Side-chain changes in a minibinder against an archaeal ArsR family regulator

The surface covered by the binder was largely helical, with hydrophobic side chains bordered by polar ones. It comprised the target's N-terminal helix, a helix nearer its C-terminus and adjoining loops. The target was an ArsR family transcriptional regulator from a Candidatus Lokiarchaeota archaeon, possibly one domain of it, and the binder had 70 residues. All structures and binding effects described here were computational predictions, not measurements.

Target sequence: MDNLENITASFLKLLSDPLRLSIIGYLKDNPSSISQIQEDFNLSQSYVSHQLKKLVTAGLIEYVREGKNKIAHIKNENIHKLIGIIKSYVIHLEKQKIQNIANLEKQESIEDFGNFF

Starting binder sequence: SSPLVRIAREIARDEEFGEKFFELFQEVAEGLGDPELARDIEAFFNGELDDDEARRVLERMVRALIRFLQ

Predicted starting complex, target first:
């Protein structure tokens, strides 16, 4: 049975790999052949091909033939908008950690006076 | 109510992320040509739905987003 939690988790697993996220970002302004991705990431052909196959199977990228080469393209650029929102939220969480540390420093000063109970 | 639905409603009310997600889901509904979904998205983000309605709409939103991206 497909419920909301299972659908959400399955999609997020697709995005949960640092290399797949990097490839998606790389392709935003740089549609590329497998060979170009191998070179720019300094990775083996088999490893790059494996990760690209996962993205193609998921329907997030497609190959378009340009002369002798197959060029990887993002199918729908709104994937970048989604990832951008997620990145902004991660940054928001880090900013809250910094504010919480500052709040704890204020509480420590107050607690010094409280020790005279 | 479902913890996921409750979290999604909290995000929808967030001043910054609520607007960002609302705009994304508006593009999804427009891209799929689904004006009923667009109205339901608006109701979700305006806090107009009870728990059962919110779960059904959220599930439709997630399915639509995934389909739209593929």

Each step altered the current lead, initially the starting binder, and was compared with it. Changes were discarded unless stated otherwise.

Step 1. The predicted verdict on L24M, F68M and L69I was reduced binding. The binder's Met24 (helix 2) and Ile69 (helix 4) kept the partners of the leucines they replaced. Met68 retained the backbone hydrogen bond to target Asn76 but lost the phenylalanine's packing against Asn78, one possible cause.

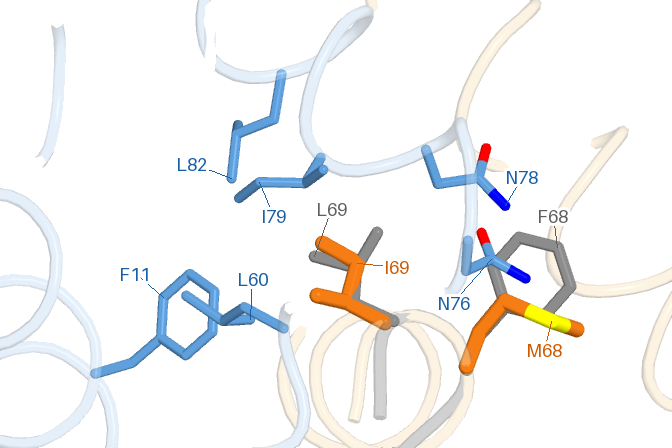
L69I and F68M near target Phe11, Asn76, Asn78 and Ile79, with old side chains gray, new ones orange and target residues blue. Only one of the repeated predictions is pictured each time, with dashes for its possible hydrogen bonds; the text counts only contacts that most of the models share.

Step 2. F17M with Q70E was flagged for a possible loss of predicted affinity. In helix 2, Met17 still lay against target Ser88, Tyr89 and His92. The terminal Gln70 had hydrogen-bonded to target Ala58 and Lys75, whereas glutamate only grazed them. Contacts gained elsewhere, including a hydrogen bond from binder Asp14 to His92, evidently did not compensate.

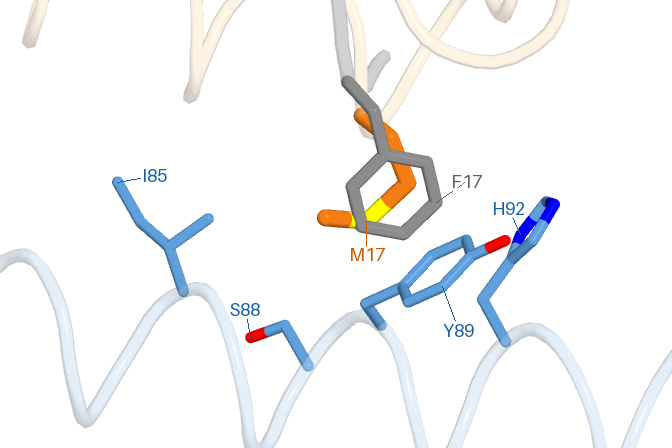
F17M beside target Ser88, Tyr89 and His92.

Step 3. With V62Y installed, the design was predicted to be a far inferior binder. Val62, in helix 4, had packed against target Leu4, but the variant could not be placed reliably on the target. The site probably lacked room for an aromatic ring.

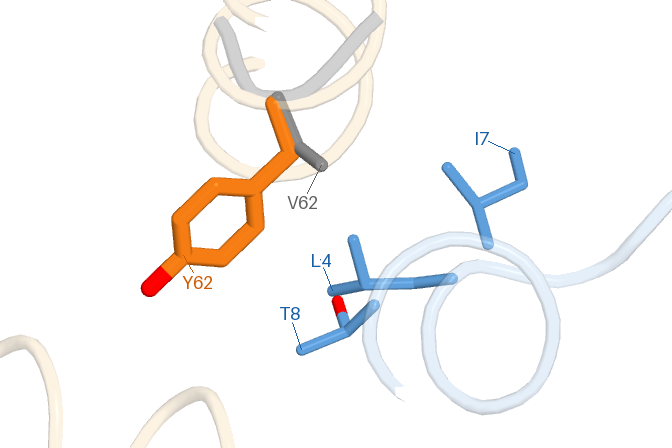
V62Y beside target Leu4, Ile7 and Thr8.

Step 4. With R55Y, the modelled complex seemed more tightly bound. Arg55, in helix 4, had formed a salt bridge with target Glu5. Tyrosine hydrogen-bonded to Glu5 and to the backbone of target Leu4, and also packed against that leucine, as binder Glu59 now did. A ring bearing a hydroxyl apparently suited this mixed surface better than a charge. The variant became the current lead.

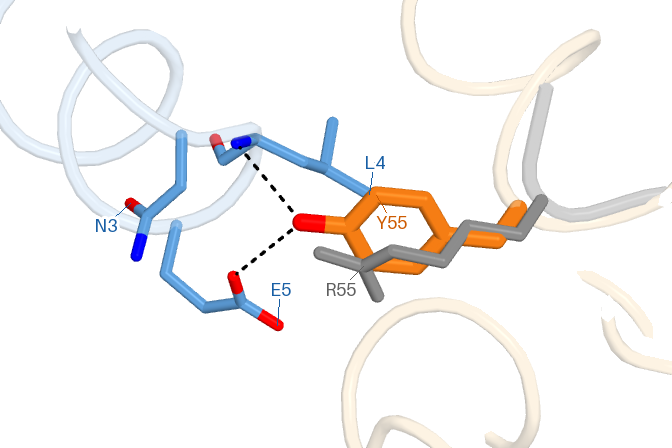
R55Y beside target Asn3, Leu4 and Glu5.

Step 5. For F17M, K20A and E59Q, the computed verdict was weaker binding. Met17 lacked the phenylalanine's contact with target His92, and binder Phe68 lost its packing on Asn76. Ala20 still met target Ile85, while Gln59 kept Leu4 and added a hydrogen bond to the Asp2 backbone. No single change could be blamed.

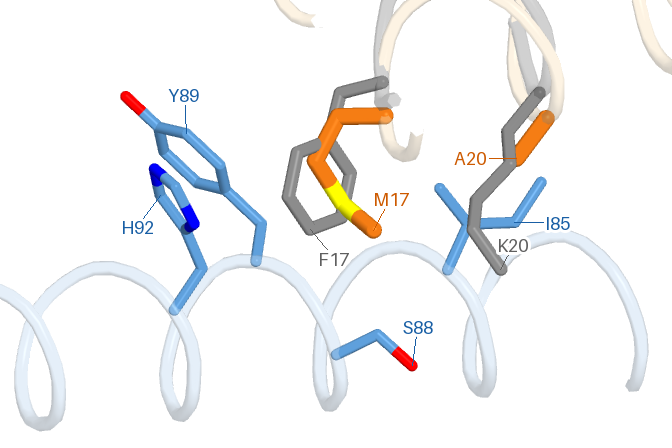
F17M and K20A near target Ile85, Ser88, Tyr89 and His92.

Step 6. F21Y with Q70M raised a flag for a large loss of predicted affinity, and no dependable binding arrangement emerged. Phe21, in helix 2, had rested on target Ile85, where a hydroxyl might have been buried without a partner. Methionine also lacked the hydrogen-bonding amide of Gln70, so either change could have been responsible.

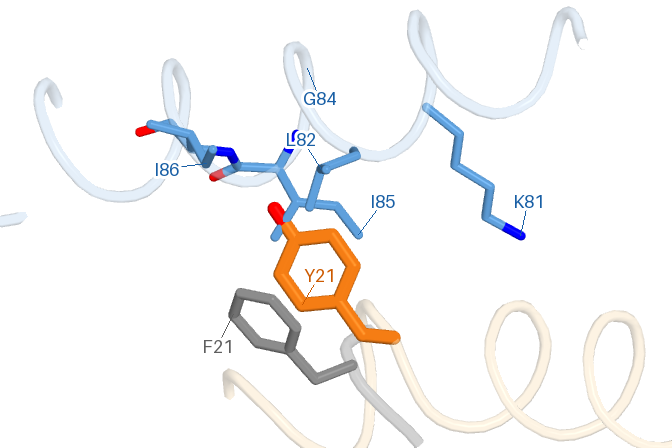
F21Y, laid onto the earlier design's pose, near target Leu82, Ile85 and Ile86.

Step 7. Carrying R63N and Q70N, the binder was expected to prove much poorer. Arg63, in helix 4, had hydrogen-bonded to the backbone of target Asp2 and packed on Ile7; asparagine merely brushed Ile7. Asn70 kept the backbone bond to Lys75 but lost Ala58 and Gly59. Both replacements were probably too short.

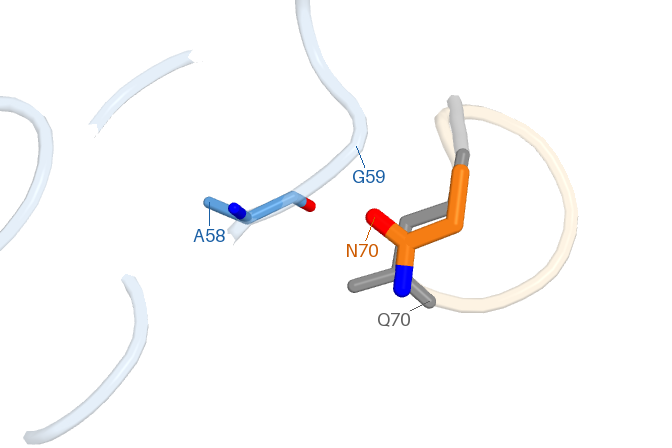
Q70N beside target Ala58 and Gly59.

Step 8. With Q70E alone, the predicted complex seemed more loosely bound. Glutamate lost the hydrogen bonds to target Ala58 and Lys75, and binder Phe68 stopped packing on Asn76. Glutamine can donate a hydrogen bond to a backbone carbonyl, which a carboxylate of similar size cannot, and this probably mattered.

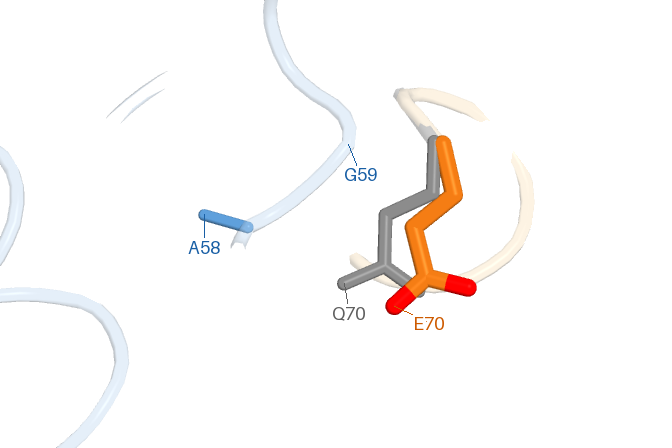
Q70E beside target Ala58 and Gly59.

Step 9. The verdict on F21V and Q70N was a predicted reduction in binding. Val21 scarcely reached target Ile85, which phenylalanine had covered, and Asn70 again missed Ala58 and Gly59. Lost reach was a plausible cause at both positions.

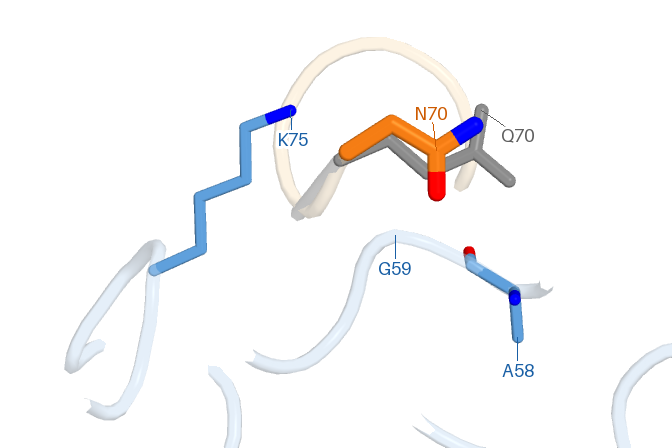
Q70N beside target Ala58, Gly59 and Lys75.

Step 10. I7L with D14H was flagged for a possible gain in predicted affinity. In helix 1, binder Ile7 had made no persistent contact, while leucine lightly touched target Tyr89. In the following loop, His14 packed against target His92, which aspartate had only skimmed. Contact between the rings may have helped, although neither change was tested alone. Both entered the current lead.

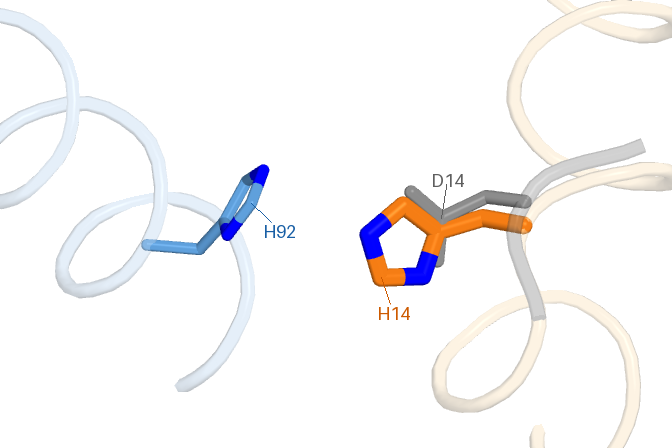
D14H beside target His92.

Step 11. With E19P, F21L and E30R in helix 2, the design was predicted to be a superior binder, and it became the current lead. Leu21 packed on target Ile85 as phenylalanine had, and positions 19 and 30 made no lasting target contact before or after. The contacts therefore did not explain the gain.

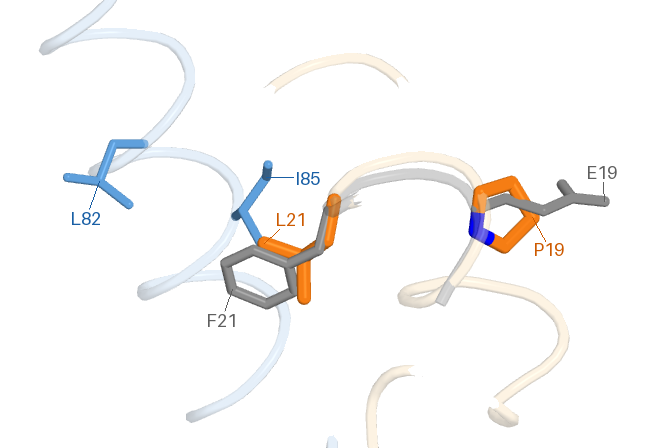
F21L and E19P, shown with target Leu82 and Ile85.

Step 12. With I66V, the modelled complex seemed about as tightly bound as before. Valine, in helix 4, preserved the packing against target Phe11, suggesting that the extra carbon of isoleucine contributed little. The current lead kept Ile66.

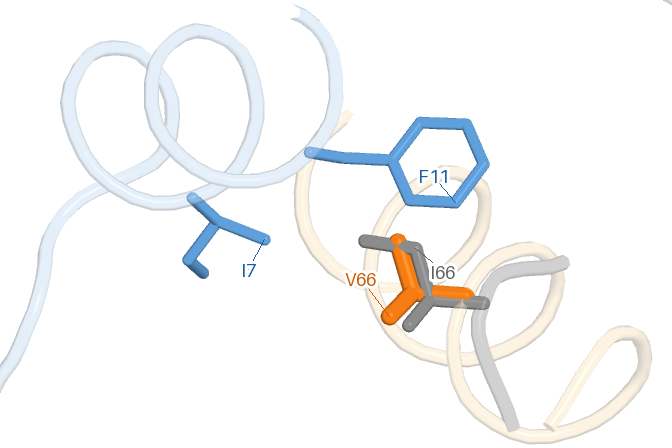
I66V beside target Ile7 and Phe11.

Step 13. The computed verdict on F68S was diminished binding. Serine kept the backbone hydrogen bond to target Asn76 but lost the packing on Asn76 and Asn78, and binder His14 slipped off His92. The broad ring appeared useful even against polar residues.

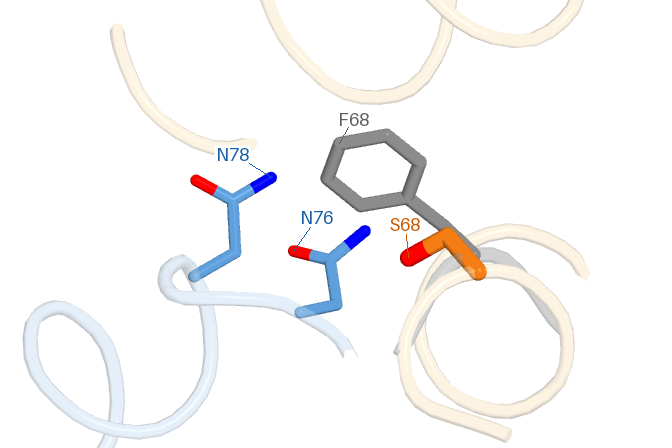
F68S beside target Asn76 and Asn78.

Step 14. The reversions L21F and Y55R drew a flag for a possible drop in predicted affinity. Phe21 still met target Ile85. Arg55 regained its salt bridge to Glu5 but gave up the tyrosine's contacts with target Leu4, and binder His14 lost His92. This agreed with step 4, although the two reversions were not separated.

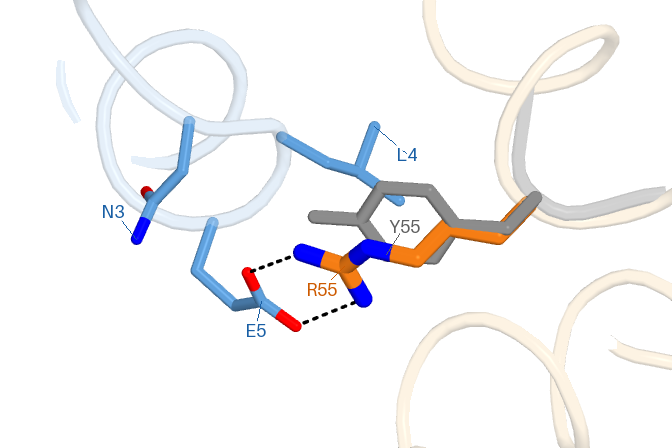
Y55R beside target Asn3, Leu4 and Glu5.

Step 15. With L58I, E59D and V62I in helix 4, the binder was expected to prove inferior. All three original residues had packed on target Leu4. Ile62 still did, but Ile58 lost contact and Asp59 nearly so. The binder's Ser2 and Leu4 also released target Glu5. New packing on target Ile7 and Phe11 seemingly failed to offset this.

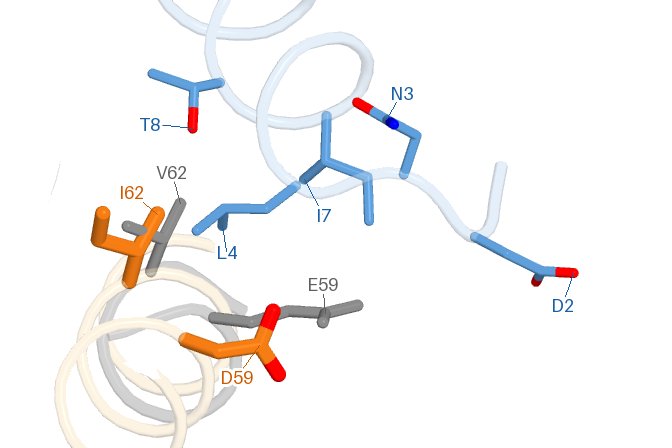
V62I and E59D near target Asp2, Leu4, Ile7 and Thr8.

Step 16. With K20I, the computed complex seemed less tightly bound. Isoleucine packed on target Ile85 as lysine had, but binder Leu24 lost Leu82. A residue branched close to the backbone may have disturbed the seating of helix 2.

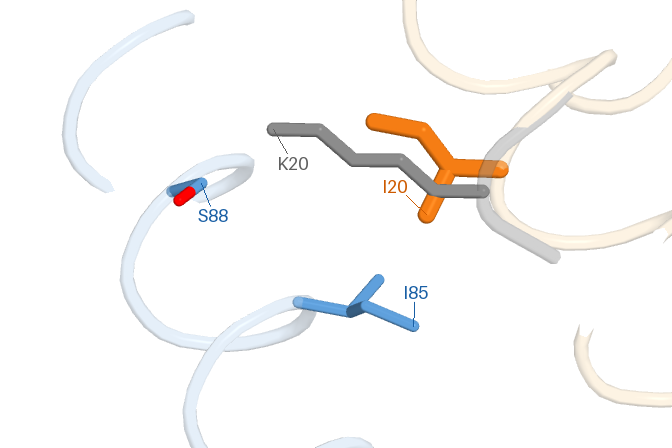
K20I beside target Ile85 and Ser88.

Step 17. For F17L, L24F and R63F, the predicted verdict was poorer binding. Leu17 kept its partners, but Phe24 lost the leucine's contact with target Asn78. Phe63 packed on Ile7 yet could not form arginine's hydrogen bond to Asp2. These losses may have outweighed new contacts from binder Leu7 and His14 to Tyr89 and His92.

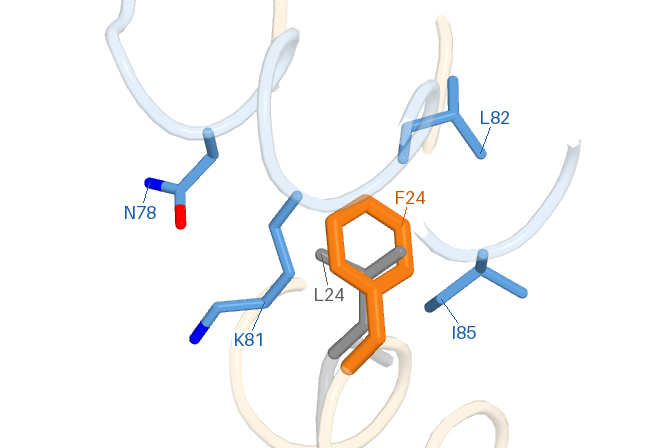
L24F among target Asn78, Lys81, Leu82 and Ile85.

Step 18. E59I was flagged for a possible fall in predicted affinity. Isoleucine still packed on target Leu4, but the hydrogen bonds from binder Tyr55 to Glu5 and from Arg63 to Asp2 disappeared, as did the contact of binder Leu4 with Thr8. Glutamate may have helped to position its neighbours.

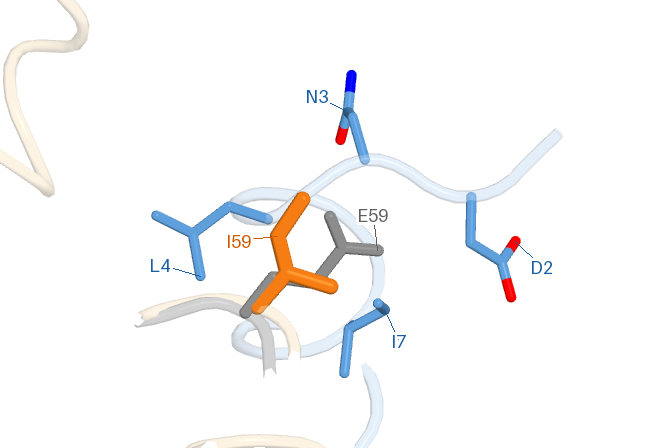
E59I near target Asp2, Asn3, Leu4 and Ile7.

The best design was that of step 11, which carried I7L, D14H, E19P, F21L, E30R and R55Y. Its interface was modelled with confidence, and it was predicted to bind far better than the starting binder.

Final binder sequence: SSPLVRLAREIARHEEFGPKLFELFQEVARGLGDPELARDIEAFFNGELDDDEAYRVLERMVRALIRFLQ

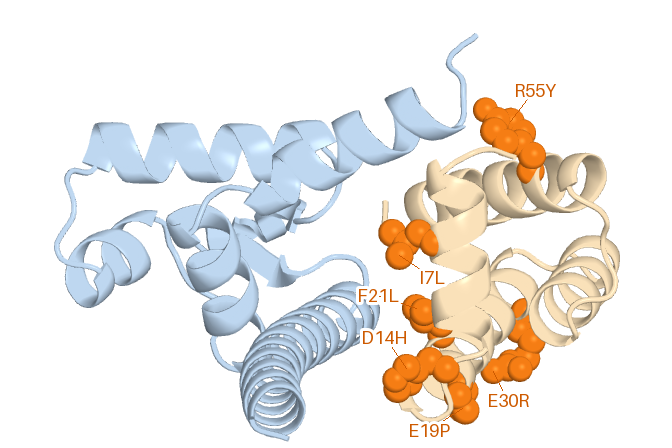
The final complex, with the target pale blue, the binder pale orange and side chains differing from the start as orange spheres.

At the target's N-terminus, the predictions favored enclosing Leu4 with the binder's Tyr55, Leu58, Glu59 and a compact Val62. Tyrosine at 55 supplied both packing and hydrogen bonds, and the long Arg63 reached the backbone of target Asp2. Target Phe11 was covered by aliphatic side chains, Leu69 and either isoleucine or valine at 66. Beside these, the predictions favored a ring at 68 against target Asn76 and Asn78, and glutamine at 70 to reach the Ala58 backbone.

Along the target's later helix, they favored the binder's Lys20, Leu21 and Leu24 over Ile85, with Phe17 and His14 toward His92, although most of these preferences rested on combined changes. The clearest things to avoid were tyrosine at 62, serine at 68, glutamate at 70 and isoleucine at 20 or 59. Added hydrophobicity alone was not rewarded, and a replacement that kept its own contacts could still cost those of its neighbours.